A nanobody against a bacterial VOC domain-containing protein

The starting design was a nanobody that sat with all three of its CDR loops against a patch of helix, strand and loop on its target, a bacterial VOC domain-containing protein. Every structure and outcome here was computed, and none was checked by experiment.

The target sequence: MQIGTTSLLVDNQEKALQFYTELLGFNKKTDLMIGSDYRWLTVTASTAAGEVELLLQPMMFPEAKAYQETLYRVGSPFIAFRTANIQDDYERLKAAGVIFRMEPTKMEQGMVSSFFEDGCGNIIHLYQL

The starting design: QVQLVETGGGLVQPGGSLRLSCTASGYKFEWFGHNWVRQAPGKGLEWLSGIAPFNGYTYYVDSVKGRFTISRDNAKNTLYLQMNSLQPDDTAVYFCAREFFLEHIVLFDYWGQGTQVTVSS

Predicted complex (target, then binder):
Amino acid sequence: MQIGTTSLLVDNQEKALQFYTELLGFNKKTDLMIGSDYRWLTVTASTAAGEVELLLQPMMFPEAKAYQETLYRVGSPFIAFRTANIQDDYERLKAAGVIFRMEPTKMEQGMVSSFFEDGCGNIIHLYQL
Amino acid sequence: QVQLVETGGGLVQPGGSLRLSCTASGYKFEWFGHNWVRQAPGKGLEWLSGIAPFNGYTYYVDSVKGRFTISRDNAKNTLYLQMNSLQPDDTAVYFCAREFFLEHIVLFDYWGQGTQVTVSS
Repeated sequence: MQIGTTSLLVDNQEKALQFYTELLGFNKKTDLMIGSDYRWLTVTASTAAGEVELLLQPMMFPEAKAYQETLYRVGSPFIAFRTANIQDDYERLKAAGVIFRMEPTKMEQGMVSSFFEDGCGNIIHLYQL
Repeated sequence: QVQLVETGGGLVQPGGSLRLSCTASGYKFEWFGHNWVRQAPGKGLEWLSGIAPFNGYTYYVDSVKGRFTISRDNAKNTLYLQMNSLQPDDTAVYFCAREFFLEHIVLFDYWGQGTQVTVSS
């Protein structure tokens, strides 16, 4: 058993797809219609086999929207992405116009953390071990 | 070095008011959330109020809503708690704590030494 798919709530799937592929450099993995009105849309951080798929999930209920808005309001990241070189990613993403809430900052036990906005309603935690 | 120092505690009569201050140093103040927590004699810690990093959204435990107001001055690296309509059961040591979010988890990673508030007739 493996974790194959995890989800991220987004306010607009096309906007999210553009951000995650064009700015973050992720790859569109799956894009198909389920039934008449649901788009199953995923991205992966690389093309390697067995990569976890990030599902760009539309908010289908008021409670999902309330949840995302609460996290954003209190400054809580929705999800974390690990990087091998946080400073390089920070500089590249900032130059590309990504809004950073916290520049790379050393945390306890050697972790370096940064927060950025995905423009889709979320704060993303970027960290280096 | 990260440091938080509370001031402004003291003795006050029931119905009175106090303003607590917490001065921070050693970090970018606006990047972190900050909170007030109290400990009454012989009791555990009770979270009272917080202010979010960046946008400064404020939130409170129900028992203090309308009586306590959290605020901050980012230029002075200072957190405040305005406490009105104080009652004897507000008697406690009041701490400020720095918060950091880890994916839906709040951590209070640095604390001040606390300031005593005593409400008695």

Numbering runs sequentially along each chain and follows no antibody scheme. In CDR1, the binder's Trp31 lay against target Met102 and Glu103. In CDR2, Ala52 met target Val74 and Phe54 met target Arg101, while Tyr57 rested on target Arg73 and Asn55 hydrogen-bonded to that arginine's backbone. CDR3 contributed Phe100, Phe101, Glu103 and His104. Each variant was built from the best design so far, the incumbent, and compared with it.

The first variant combined F101K and D109R in CDR3. Phe101 had covered target Val74, Gly75 and Ser76, while Asp109 only grazed target Glu108. The pair was predicted to weaken binding, and no reliable pose emerged. Putting a charge where a ring had lain may have been costly, though the two swaps were not separated.

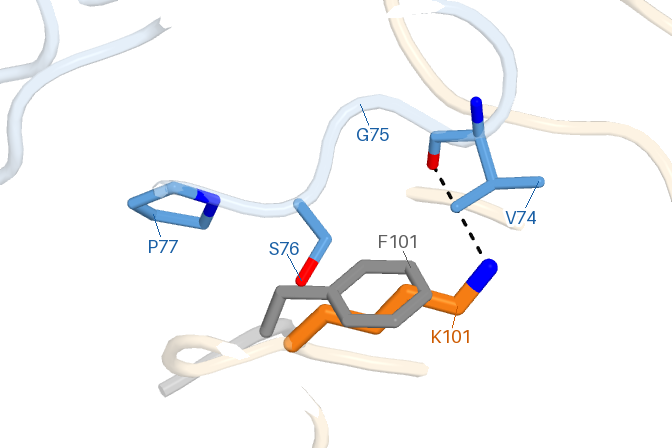
F101K beside target Val74, Gly75, Ser76 and Pro77, with the old side chain gray, the new one orange and the target's residues blue. These views use one predicted model apiece and draw its polar contacts as dashes; the description keeps to bonds found in a majority of the models.

Next came F100S, at a CDR3 ring that nestled against target Met102, Met107 and Phe115. This variant was expected to be a weaker binder. Its placement was uncertain, but a small, polar serine probably could not cover such a greasy surface.

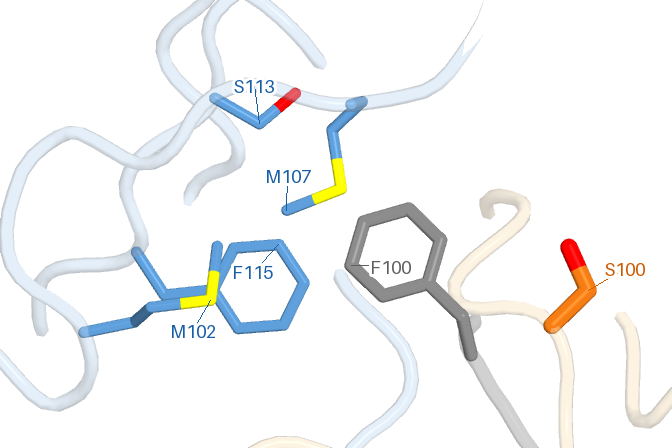
F100S with target Met102, Met107, Ser113 and Phe115.

In CDR2, P53I replaced a proline that just brushed target Val74 and Gly75. The swap was predicted to weaken binding and left no dependable picture of the complex. Such light contacts explain little, so the proline may have mattered for the shape of the loop.

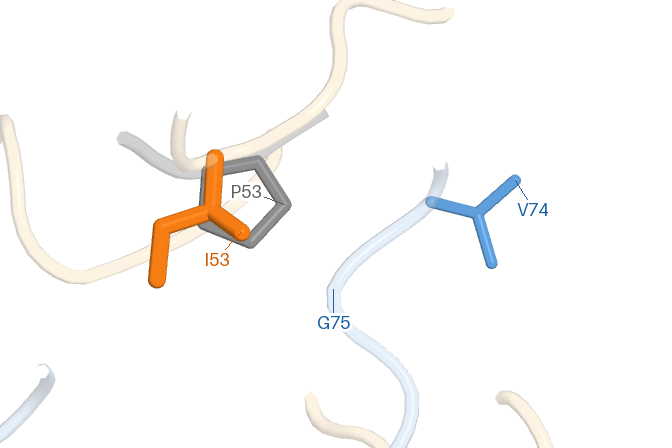
P53I near target Val74 and Gly75.

A52M and D109K were tried together. The binder's Ala52 sat against target Val74, and its Asp109 was at the edge of contact with target Glu108. The expected result was a weaker binder, with no clear docking position. Methionine may have been too long for the space, although the charge reversal could also have been responsible.

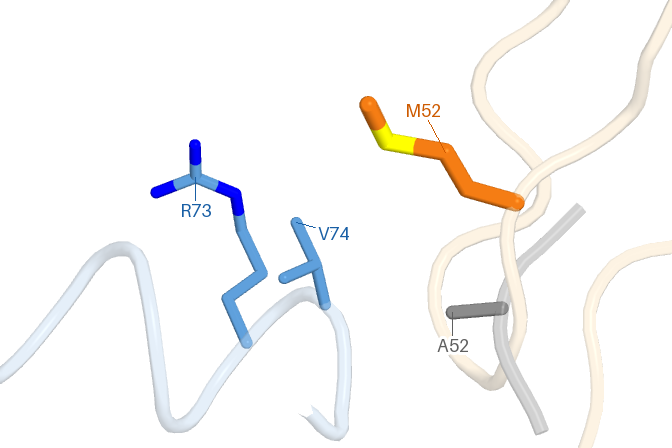
A52M alongside target Arg73 and Val74.

E103Y changed the CDR3 glutamate that lay against target Ile79, Ala80 and His125 and hydrogen-bonded to the histidine. Binding was predicted to weaken. The new contacts could not be established, but a bulky, rigid ring may have crowded this part of the interface.

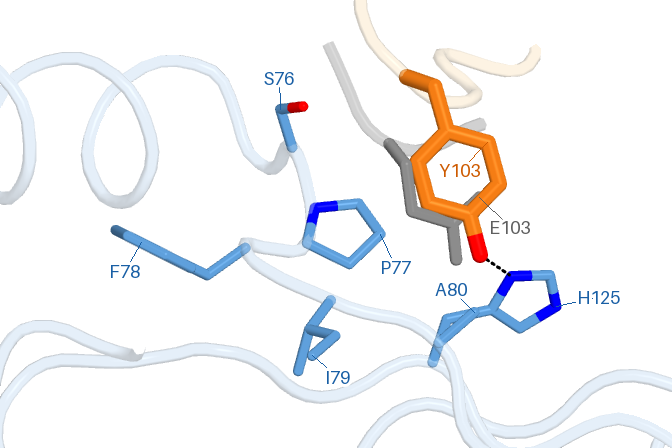
E103Y among target Ser76, Pro77, Phe78, Ile79, Ala80 and His125.

Another variant put P53D and Y57R into CDR2, where Pro53 skimmed target Val74 and Gly75 and Tyr57 leaned on target Arg73. It was expected to bind more weakly, and its orientation was unresolved. Repulsion between two arginines was one plausible cause, and loss of the proline's rigidity was another.

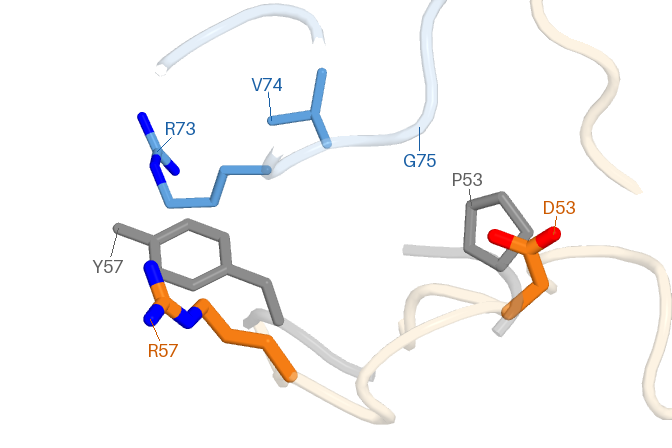
Y57R and P53D with target Arg73, Val74 and Gly75.

F54M in CDR2 came with L102D in CDR3. Phe54 had rested on target Arg101, and Leu102 had only faint contact with target Met111 and His125. Together the swaps were predicted to weaken binding, and they gave no trustworthy pose. Aspartate may have been poorly suited to a nonpolar neighbor like methionine, but neither swap was tested alone.

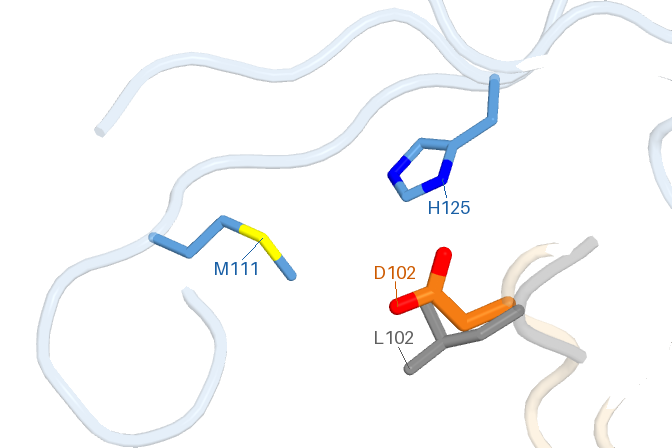
L102D near target Met111 and His125.

E103G removed the binder's glutamate side chain, which reached target Ile79, Ala80 and His125. This swap was predicted to strengthen binding, and the variant became the incumbent. The glycine itself only brushed target Ser76 and Pro77. However, the binder's Phe100 gained contact with target Met111 and Ser113, and its His104 now bonded to target Ser76 through its side chain instead of its backbone. Less bulk and a more flexible backbone probably let the neighbors settle, which would also fit the result with tyrosine.

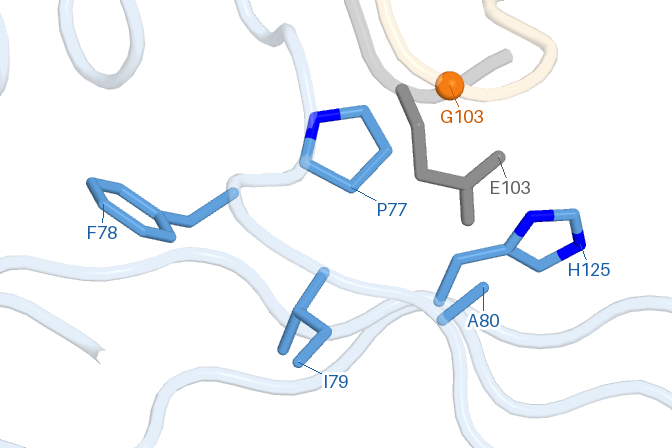
E103G with target Pro77, Phe78, Ile79, Ala80 and His125.

On that background, F54V shrank the CDR2 side chain lying on target Arg101. Predicted binding was about the same, so the incumbent stayed. The valine met target Tyr72 instead, and the binder's Asn55 lost its bond to the backbone of target Arg73. Apparently this position did not require a ring.

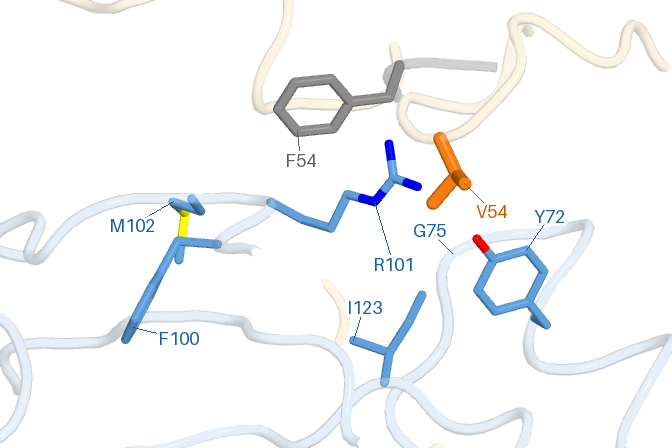
F54V amid the target's Tyr72, Gly75, Phe100, Arg101, Met102 and Ile123.

F54I was then paired with H104Q. Phe54 lay on target Arg101, while His104 in CDR3 touched target Leu71 and Phe78 and hydrogen-bonded to target Tyr67, Ser76 and the Pro77 backbone. The variant was expected to be a far stronger binder, and both swaps were carried forward. Ile54 stayed on the arginine, and Gln104 kept the contacts with target Tyr67 and Leu71 while bonding to the backbone of target Phe78. The binder's Leu102 also settled onto target Met111, and its Gly103 backbone bonded to target His125. A flexible amide may have matched these polar groups better than a ring did, but the gain belonged to the pair.

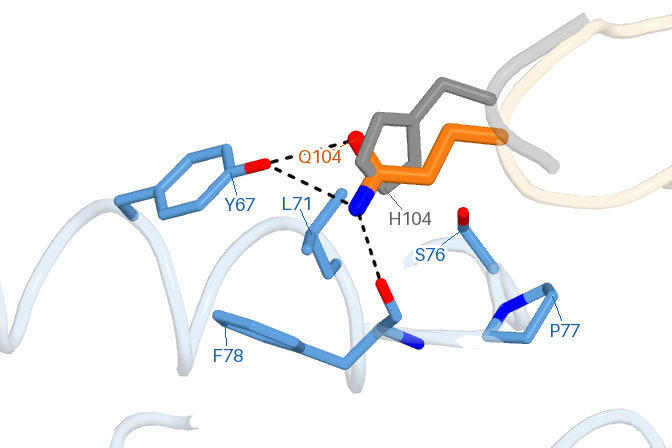
H104Q with target Tyr67, Leu71, Ser76, Pro77 and Phe78.

F101N altered the CDR3 ring that now spanned target Val74 through Pro77 and reached target Phe115. It was predicted to weaken binding greatly. Asparagine touched and hydrogen-bonded to target Ser76 alone, and the binder's Leu102, Gly103 and Gln104 lost their respective contacts with target Met111, His125 and Leu71. The broad ring seems to have both covered the target's loop and steadied its own.

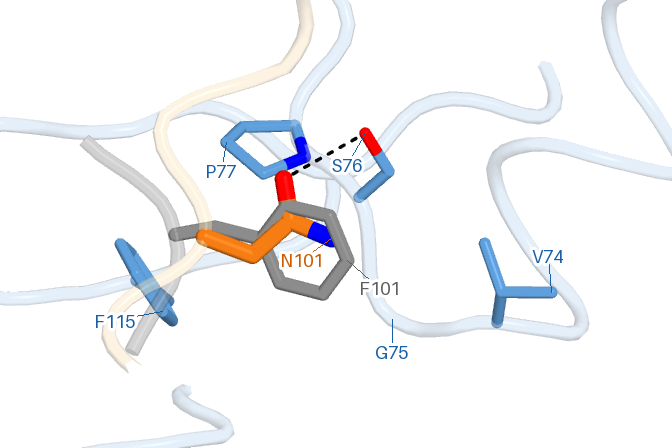
F101N against target Val74, Gly75, Ser76, Pro77 and Phe115.

Q104L replaced the binder's glutamine that touched target Leu71 and bonded to target Tyr67 and the Phe78 backbone. A much weaker binder was expected. Leucine still met target Leu71, but those hydrogen bonds vanished, as did the one from the binder's Gly103 to target His125. Nonpolar contact alone was apparently not enough here.

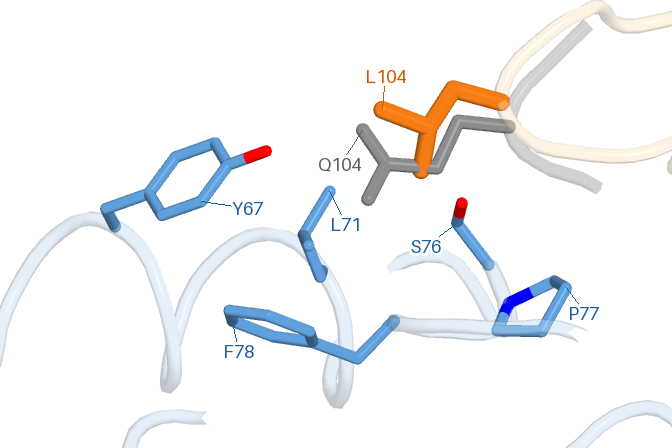
Q104L beside target Tyr67, Leu71, Ser76, Pro77 and Phe78.

The next variant carried Y57N and E99R. Tyr57 in CDR2 lay along target Arg73, and Glu99 in CDR3 scarcely reached target Val74. The combination was predicted to weaken binding sharply, and the nanobody could not be placed with confidence. Losing the ring, adding a long positive side chain, or both could account for that.

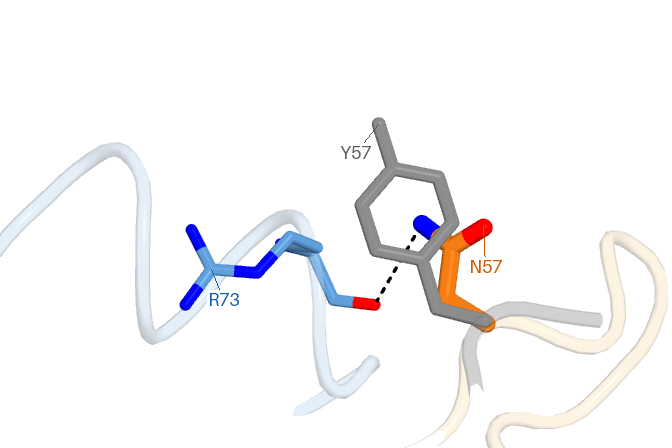
Y57N next to target Arg73.

Y57D changed only the binder's tyrosine on target Arg73. This variant was expected to be a far weaker binder. Aspartate still touched the arginine, and the binder's Ile54 picked up target Tyr72 and Ile123. Yet the binder's Asn55 and Gly103 lost their hydrogen bonds, and its Leu102 left target Met111. An opposite charge seemingly could not replace the flat aromatic face that arginine often lies against.

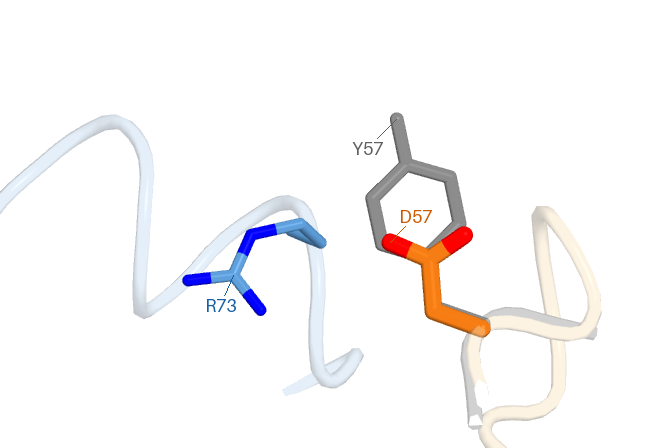
Y57D next to target Arg73.

I54V and E99Q came together, at binder residues that respectively rested on target Arg101 and grazed target Val74. They were predicted to leave binding essentially unchanged and were not kept. Both new side chains made the same contacts as the old, suggesting that neither isoleucine's extra carbon nor glutamate's charge was critical.

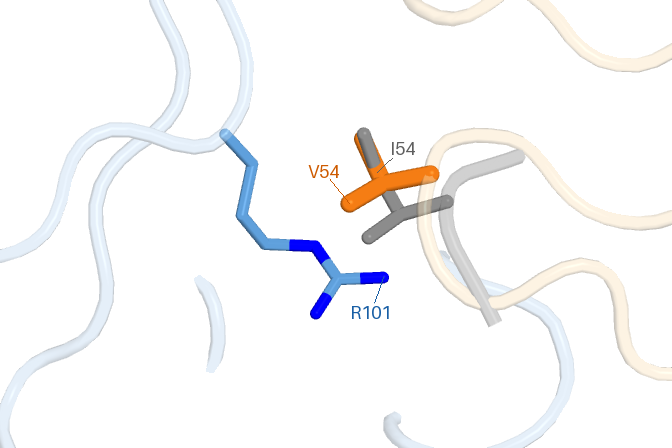
I54V beside target Arg101.

V106P changed a CDR3 residue with no lasting contact with the target. The swap was predicted to strengthen binding, making this variant the incumbent. Proline formed no steady contact either, and the bond from the binder's Gly103 to target His125 was lost, so the contacts did not explain the gain. Proline may have restrained the loop in a useful shape.

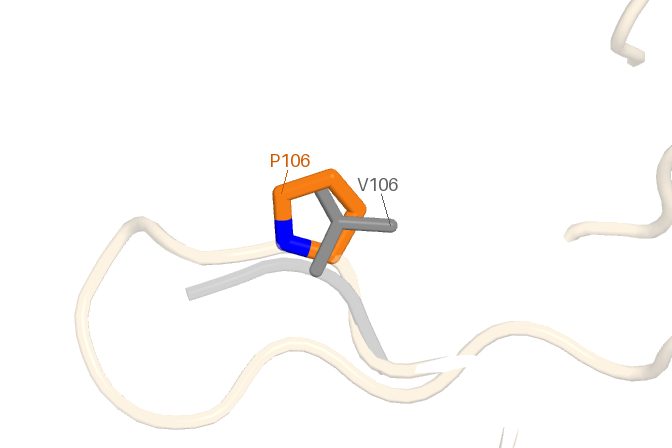
V106P, with no target residue close enough to be drawn.

F101H exchanged rings at the binder position covering target Val74 through Pro77. The result was expected to be a weaker binder. Histidine kept target Ser76 and Pro77, bonding to the serine, but gave up target Val74 and Gly75. Elsewhere, the binder's Ile54 reached target Ile123, its Gln104 bonded to the target's Pro77 backbone, and its Tyr110 bonded to target Glu108, while its Asn55 and Tyr59 let go of target Arg73 and Val74. As with asparagine, added hydrogen bonding apparently did not repay lost nonpolar coverage.

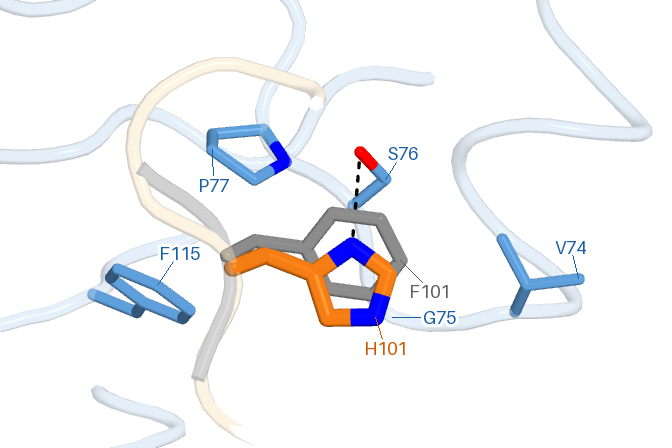
F101H with target Val74, Gly75, Ser76, Pro77 and Phe115.

F100N replaced the binder's ring seated among target Met107, Met111, Ser113 and Phe115. Binding was predicted to weaken severely, and no convincing pose was found. As with serine, a small polar group probably could not fill this largely hydrophobic site.

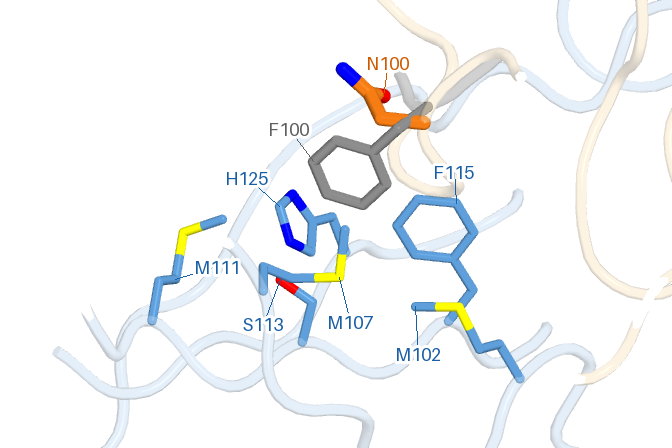
F100N laid onto the earlier design's pose, with target Met102, Met107, Met111, Ser113, Phe115 and His125.

The best design overall carried F54I, E103G, H104Q and V106P. It was expected to be a far stronger binder than the starting design, and its interface was modelled with confidence.

Its sequence: QVQLVETGGGLVQPGGSLRLSCTASGYKFEWFGHNWVRQAPGKGLEWLSGIAPINGYTYYVDSVKGRFTISRDNAKNTLYLQMNSLQPDDTAVYFCAREFFLGQIPLFDYWGQGTQVTVSS

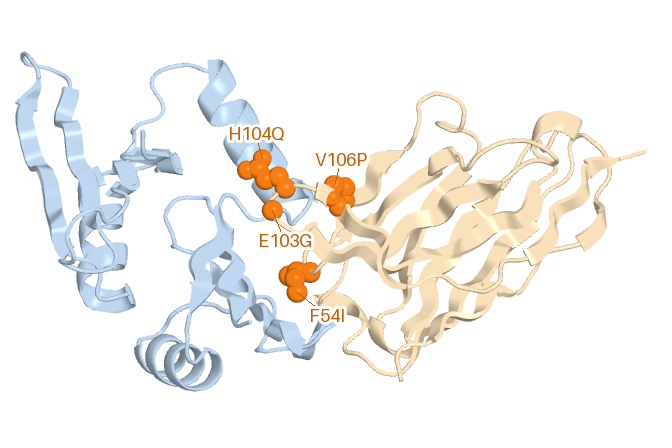
The whole final complex, with the target pale blue, the binder pale orange and the side chains that differ from the start as orange spheres.

For this target, the predictions favored an interface built around two phenylalanines and a glutamine in CDR3. The binder's Phe100 covered target Met107, Met111, Ser113 and Phe115, and its Phe101 lay across target Val74 through Pro77. Its Gln104 touched target Leu71 while hydrogen-bonding to target Tyr67 and the Phe78 backbone. Glycine at binder position 103 and proline at 106 were also favored, probably for the shape they gave the loop.

In CDR2, the predictions favored an aromatic Tyr57 on target Arg73, with Asn55 bonding to that residue's backbone. Binder position 54 tolerated several hydrophobic side chains, while Ala52 and Pro53 were best left alone on the available evidence. The binder's Trp31 and Phe32 on target Met102, and its Tyr59 on target Val74, completed the interface, though like Asn55 they were never varied.

The predictions argued against polar replacements for the binder's rings at 57, 100 and 101, a bulky ring at 103, and a purely nonpolar side chain at 104. They favored keeping broad aromatic contact, even where a replacement offered a new hydrogen bond or a complementary charge.